# A helical minibinder against a bacterial NUDIX domain-containing protein

The starting design is a 75-residue minibinder that sets two helices against a bacterial NUDIX domain-containing protein. Every structure here is a prediction, and every binding outcome is inferred from those predictions rather than measured.

Target sequence: MPHIHKLIDFVISVFIVHQDKVLLVHHKKYNKWLPIGGHIELDENPDQALMREIHEECGLKVKILADRPKIGHSGVVPLYTPSYMDIHQISKTHRHTAFVYFGVSKSDKAVLHEREHRELKWFTRRELSHKKYGLSKSIQFYCQKSLDVSKYSQKKTKW

Starting design: SRLEARRAELERLLRRLRRIFYRLVDRLEAAEHDGDPAGAAIIERRIKIILAAMMAVKRELERVDEEEEREAARQ

Predicted complex (target, then binder):
């Protein structure tokens, strides 16, 4: 993916859950399993990037599990509060600050974005630690948290 | 240069398409809130068209990037 800034770019990542499974995509470029996500472009805010990447990369309808205050006024646009944030190395000289979101979908009918992704898969809890998928410790942690939080939220929240 | 002008044109077009996309997403949310499934279906089809157009513009930008790299490598 092209860099927007020389040293640090800002991205979103979203872990989408359906029936106790979490969606990951296998990137052709990176040859690894990653969440839905991508760069926040210069002309968009994080929530706009979040919705755009979901539509582009999987086409699901997703409810974001996050608080969004209802206090907007002129020049102020409230945004979802991400569940986590991190910063991680992309190359020796470039890093990504990630806004990490959890979401739920009523459908598992995700559409593969064939230009960028080799495959998409709904992972069970058991599969997260399986060596053949090579998930990093941070990806495993976020996937596990998304499953825990979505299970609690689904019992409490009316759809 | 020719490549710089082409890049600027494509970037402007991509920004316009993204603005249309954001408006369509807002209208879809409103149609779903109001319980208008026929209206939502029309908007979803328009979203697919806009996404396809955005992806086509991104592919053209990639081609411009590749040509700039080839020209830089010849120097």
């Amino acid at each position: 993916m092209p860099h927007i800034h020389k040293l640090i770019d800002f991205v979103i990542s979203v872990f989408i859950v359906h029936q106790d499974k979490v969606l990951l995509v296998h990137h052709k470029k990176y040859n690894k399993w990653l969440p839905i996500g991508g760069h926040i472009e210069l002309d968009e805010n994080p929530d706009q990037a979040l919705m755009r990447e979901i539509h582009e990369e999987c086409g699901l309808k997703v409810k974001i599990l996050a608080d969004r205050p209802k206090i907007g006024h002129s020049g102020v646009v409230p945004l979802y509060t991400p569940s986590y944030m991190d910063i991680h190395q992309i190359s020796k000289t470039h890093r990504h600050t990630a806004f990490v979101y959890f979401g739920v979908s009523k459908s598992d009918k995700a559409v593969l974005h064939e230009r960028e992704h080799r495959e998409l898969k709904w992972f069970t809890r058991r599969e997260l630690s399986h060596k053949k998928y090579g998930l990093s410790k941070s990806i495993q942690f976020y996937c596990q948290k998304s499953l825990d939080v979505s299970k609690y939220s689904q019992k409490k929240t009316k759809w | 240069s020719r490549l710089e002008a082409r890049r600027a044109e494509l970037e402007r077009l991509l920004r316009r398409l993204r603005r249309i996309f954001y408006r369509l997403v807002d209208r879809l949310e409103a149609a779903e809130h109001d319980g208008d499934p026929a209206g939502a279906a029309i908007i979803e089809r328009r979203i697919k068209i806009i996404l396809a157009a955005m992806m086509a513009v991104k592919r053209e930008l990639e081609r411009v990037d590749e040509e700039e790299e080839r020209e830089a490598a010849r120097q």

The site centres on a target helix bearing Gln48, Arg52, His55 and Glu56, flanked by loops rich in charged residues. The binder's first helix reaches from target Glu41, Asp43 and Glu44 across this helix to Lys61. Its second runs from target Lys61 past His55 to His113 and Arg115.

Each design below makes substitutions in the working design, meaning the best so far, and is compared with it.

## 1. R15Y, Y22A and E32W

In the binder, Arg15 rests against target Asp43, Tyr22 hydrogen-bonds to target Glu44 and leans on Gln48, and Glu32 forms a salt bridge with target Lys61. The predicted effect of replacing all three is negative. No reliable pose emerges, so any of these lost contacts could be responsible. The starting design stays the working design.

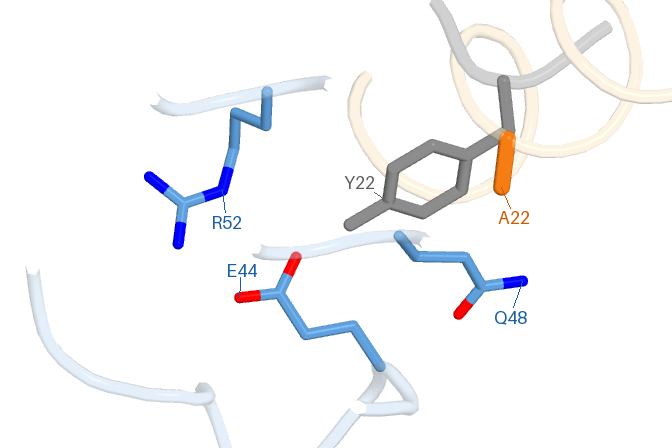
Y22A near target Glu44, Gln48 and Arg52, with the old side chain gray, the new one orange and target residues blue. Each close-up shows one of several predicted models, with close polar atoms joined by dashes; a bond that most other predictions lack is treated as absent in the text.

## 2. R18L, L28V and M55Q

Binder Arg18 lies against target Glu41 and Arg52 and pairs with Asp43. Binder Leu28 has no steady partner, while Met55 touches target Glu56 and His113. The modelled interaction gets weaker, and the binder's placement becomes uncertain. Losing a salt bridge or making position 55 more polar may be the cost.

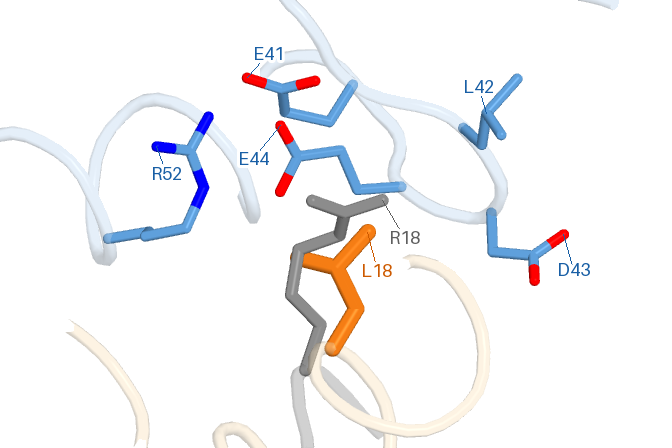
R18L beside target Glu41, Asp43, Glu44 and Arg52.

## 3. F21W and R59I

Binder Phe21 sits on target Arg52 and His55, and binder Arg59 lies against the like-charged target Arg115. Together the substitutions have a negative predicted effect and leave no dependable pose. Tryptophan may be too bulky here, outweighing any relief from removing the repulsion.

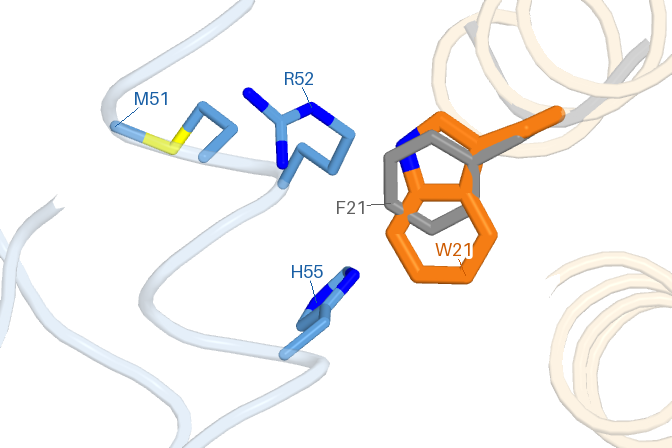
F21W with target Met51, Arg52 and His55.

## 4. R15K and E32R

This design alters the binder's contacts with target Asp43 and Lys61, respectively. Modelled binding weakens, with no trustworthy pose to inspect. R15K keeps its charge, so the likelier cause is E32R, which puts a positive group where an acid paired with lysine.

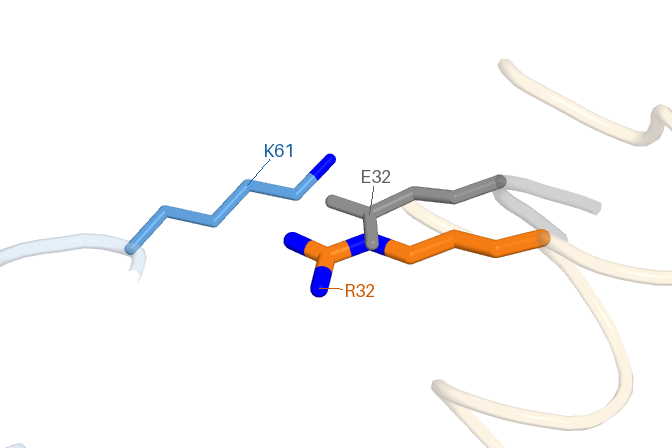
E32R next to target Lys61.

## 5. F21E and Y22T

These neighbouring binder rings cover target Arg52 and His55, and target Glu44 and Gln48, respectively. The predicted effect is strongly negative. The complex is too uncertain to read, but two smaller polar side chains probably cannot replace the broad aromatic surface.

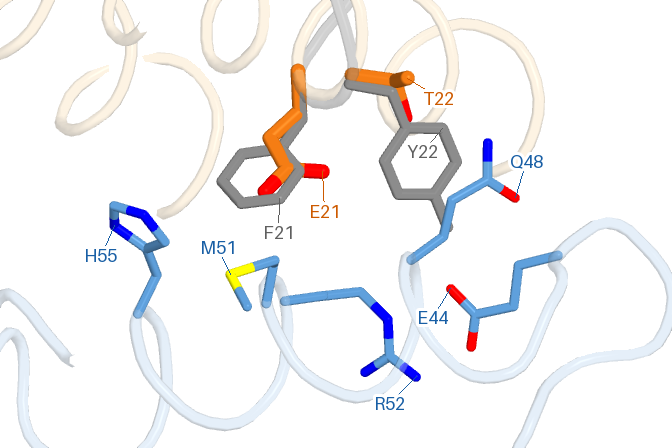
F21E and Y22T overlaid on the working design's pose, near target Glu44, Gln48, Arg52 and His55.

## 6. R18V, F21Y and E32R

Binder Arg18 and Glu32 supply salt bridges to target Asp43 and Lys61, with Phe21 on the target helix between them. The modelled interaction gets much weaker, and no clear pose remains. Removing both bridges could explain this, so tyrosine's added hydroxyl cannot be judged separately.

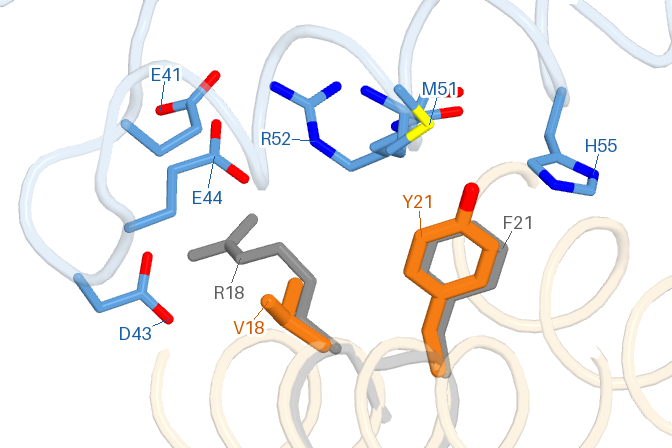
F21Y and R18V overlaid on the working design's pose, near target Glu41, Asp43, Arg52 and His55.

## 7. F21M and E32Y

Again the substitutions fall on the binder ring over target Arg52 and His55 and the acid facing target Lys61. The effect on predicted binding is negative, and the binder finds no settled position. Methionine lacks a flat face and tyrosine lacks a charge, and either may matter.

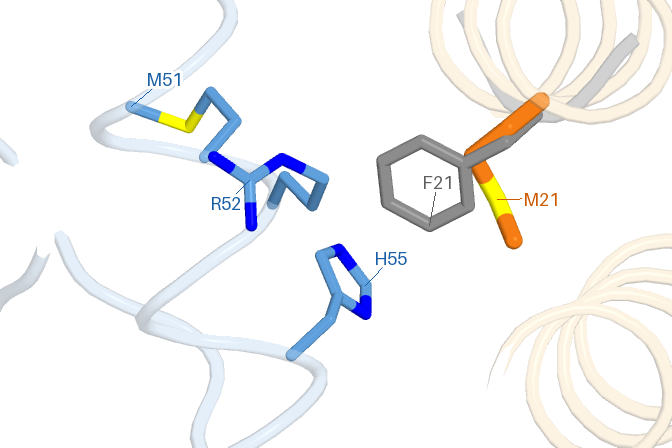
F21M with target Met51, Arg52 and His55.

## 8. K58E and E62I

Binder Lys58 pairs with target Glu56, though it is also close to Arg52, and binder Glu62 pairs with target Arg115. Modelled binding becomes far weaker, without a credible pose. An acid at 58 might suit the target's Arg52 but would probably repel Glu56, and isoleucine cannot form a salt bridge.

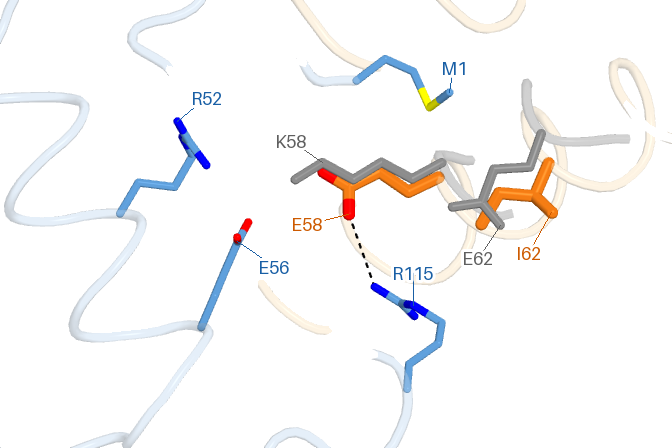
K58E and E62I among target Arg52, Glu56 and Arg115.

## 9. L51T and R59D

Binder Leu51 touches target His55, and binder Arg59 sits against target Arg115. The predicted effect is strongly positive.

Thr51 contacts both His55 and Glu56 of the target, Asp59 forms a salt bridge with target Arg115, and binder Phe21 now also reaches target Met51. Turning repulsion into attraction is an appealing explanation, although the smaller threonine may also let the helices settle closer. Both substitutions enter the working design.

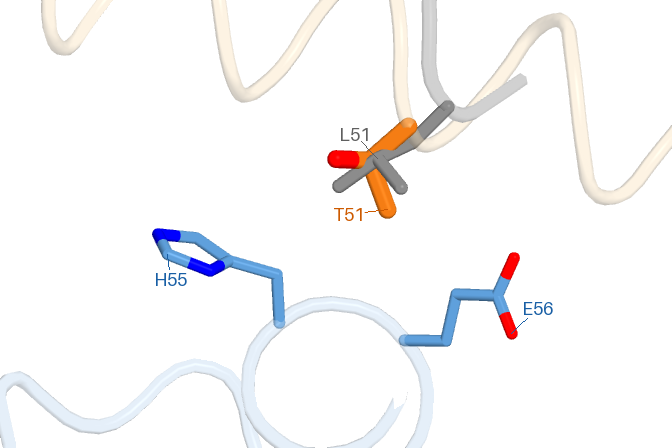
L51T beside target His55 and Glu56.

## 10. R15N and M55L

Binder Arg15 touches target Asp43, and Met55 lies on target Glu56 and His113. With this pair, the modelled interaction gets stronger.

Asn15 makes no steady contact, Leu55 keeps methionine's partners, and binder Arg18 switches its salt bridge from target Asp43 to Glu41. Leucine may fill the same space with less flexibility while favoring the helix, but the contacts do not settle which substitution helps. Both are carried forward.

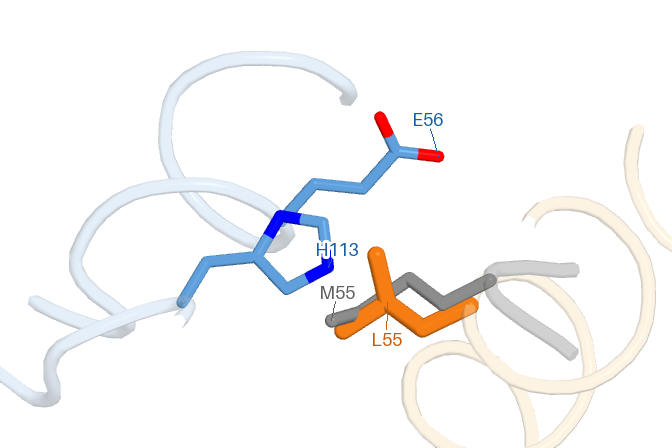
M55L against target Glu56 and His113.

## 11. R18H and L55Q

Binder Arg18 now pairs with target Glu41 beside Arg52, while Leu55 contacts target Glu56 and His113. The predicted effect is large and negative, and the pose becomes unreliable. Histidine is shorter and mostly neutral, and glutamine makes a hydrophobic contact polar. As in design 2, the two positions change together, so their effects cannot be separated.

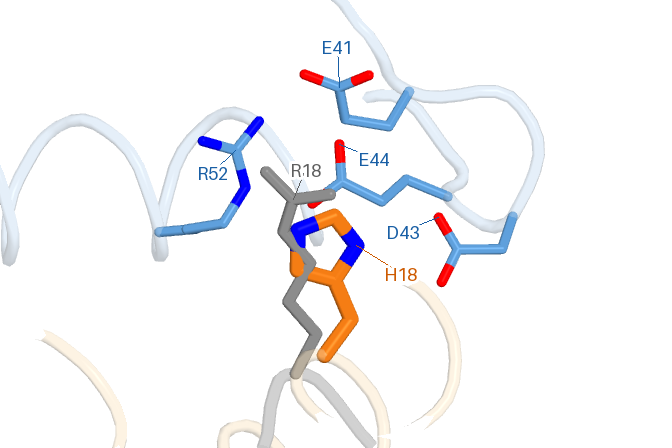
R18H near target Glu41, Asp43, Glu44 and Arg52.

## 12. E32S and K58R

Binder Glu32 and Lys58 form salt bridges with target Lys61 and Glu56, respectively. Here the modelled interaction weakens sharply, leaving no convincing placement. Serine gives up one charge pair, and arginine, though still positive, may crowd target Arg52.

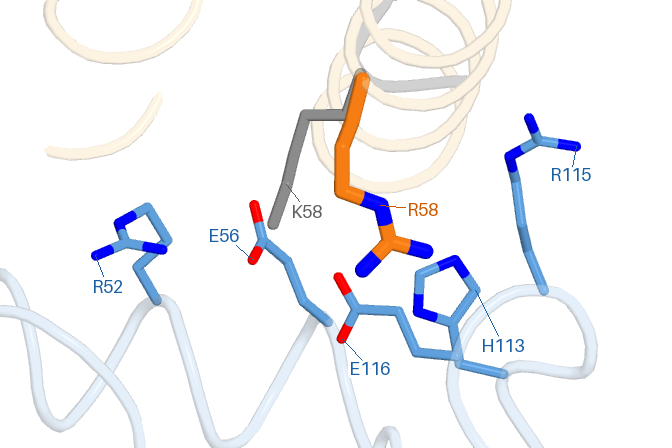
K58R overlaid on the working design's pose, near target Arg52, Glu56, His113 and Arg115.

## 13. R18I, Y22P and E32A

The original binder residues engage target Glu41 and Arg52, Glu44 and Gln48, and Lys61, respectively. A strongly negative predicted effect follows, with no well-defined complex. Besides losing polar contacts, the first helix acquires a proline that probably distorts it.

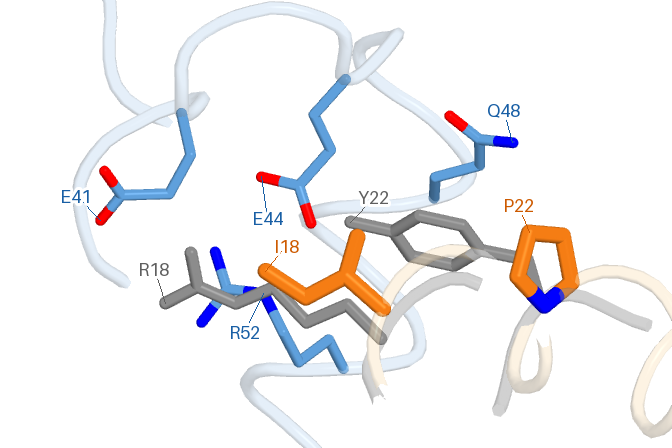
R18I and Y22P overlaid on the working design's pose, near target Glu41, Glu44, Gln48 and Arg52.

## 14. L14A and E29R

Binder Leu14 has no steady target contact, whereas Glu29 pairs with target Arg68 in the working design. The modelled interaction gets weaker.

Ala14 stays clear of the target, and Arg29 places a like charge beside target Arg68, the probable cause. Elsewhere, binder Arg18 pairs with target Asp43 instead of Glu41, Met54 meets target Arg52, and Lys58 moves away from that arginine. The working design is unchanged.

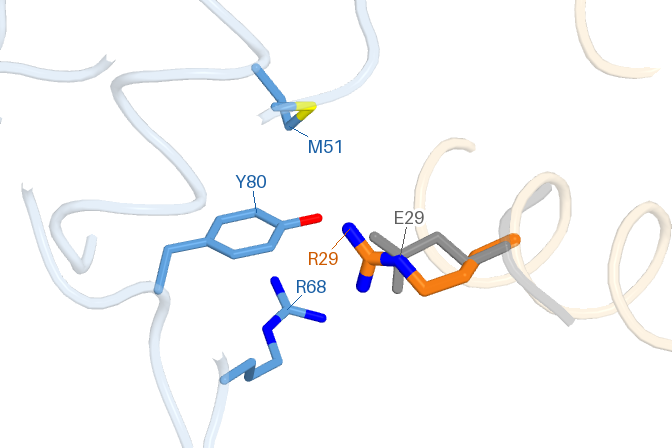
E29R with target Met51, Arg68 and Tyr80.

## 15. E29M, E44L and E62R

Binder Glu29 and Glu44 pair with target Arg68 and Lys61, and binder Glu62 rests on target Arg115. Replacing these acids makes the modelled interaction much weaker.

Met29 contacts target Met51, Leu44 only grazes target His55, and Arg62 lies against the like-charged target Arg115. Binder Arg18 also loses its packing against target Arg52. The new nonpolar contacts apparently cannot offset the lost bridges and added repulsion.

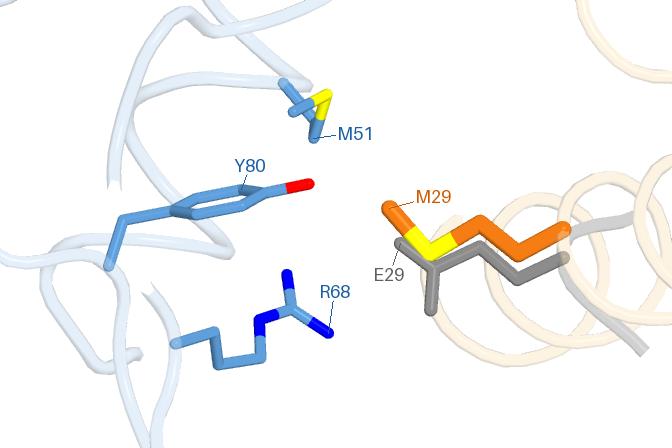
E29M with target Met51, Arg68 and Tyr80.

## 16. R18D, D59W and E62Q

Binder Arg18 pairs with target Glu41, while Asp59 and Glu62 both contact target Arg115, the former through a salt bridge. The predicted effect is heavily negative, and the pose is unresolved. Asp18 would face an acidic loop, and the target's Arg115 would lose both neighbouring acids.

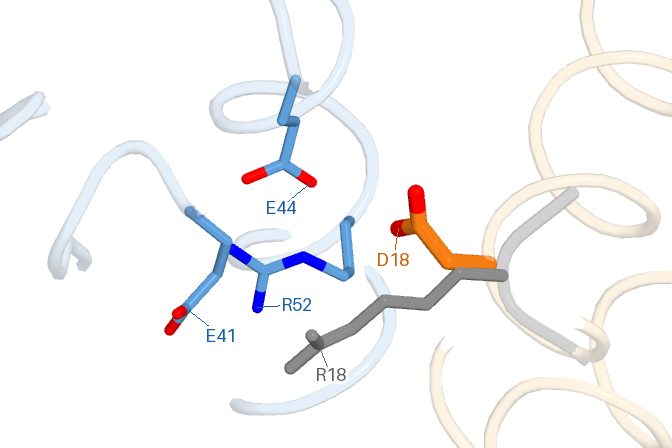
R18D overlaid on the working design's pose, near target Glu41, Glu44 and Arg52.

## 17. L28D, E32D and E62Q

Binder Leu28 has no steady partner, Glu32 pairs with target Lys61, and Glu62 touches target Arg115. For this combination the predicted effect is positive.

Asp28 and Asp32 both form salt bridges with target Lys61, against which binder Glu44 now packs as well. Gln62 hydrogen-bonds to target Arg115, while binder Arg18 loses its bridge to target Glu41. The acidic cluster plausibly drives the gain, though no substitution is tested alone. E62Q is tolerated here, which suggests that design 16 suffers from its other substitutions. All three are kept.

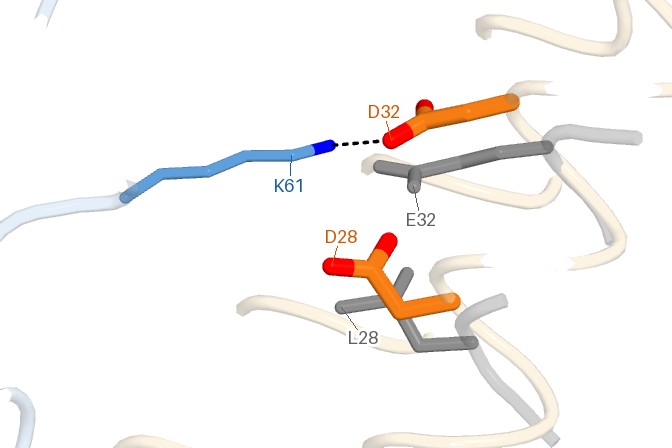
E32D and L28D around target Lys61.

## What the target wants from a binder

Design 17 is the best overall, carrying R15N, L28D, E32D, L51T, M55L, R59D and E62Q. Its interface is predicted with confidence, and its modelled interaction is much stronger than the starting design's.

Final design: SRLEARRAELERLLNRLRRIFYRLVDRDEAADHDGDPAGAAIIERRIKIITAAMLAVKDELQRVDEEEEREAARQ

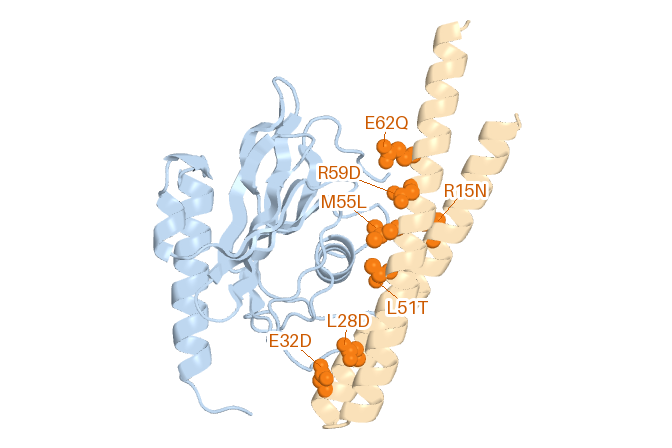
The final complex, with the target pale blue, the binder pale orange and side chains that differ from the start as orange spheres.

Above all, the predictions favor acids facing the target's basic loop residues: binder Asp28, Asp32 and Glu44 around Lys61, Glu29 at Arg68, and Asp59 at Arg115, supported by a hydrogen bond from Gln62.

Along the target helix, they favor binder Phe21 over Met51, Arg52 and His55, with Val25 on Met51 and Ile47 on His55. The small binder Thr51 suits target His55 and Glu56, and the hydrophobic Leu55 suits target Glu56 and His113. Binder Tyr22 offers a ring and a hydrogen bond at target Glu44 and Gln48. Binder Arg18, beside target Glu41, and Lys58, paired with target Glu56, appear worth keeping despite their nearness to target Arg52. Position 15 needs no steady contact.

Since substitutions always come in groups, individual preferences remain inferences. The predictions argue against replacing the aromatic pair, putting glutamine at 55 or proline in the first helix, and placing positive side chains opposite target Lys61, Arg68 or Arg115.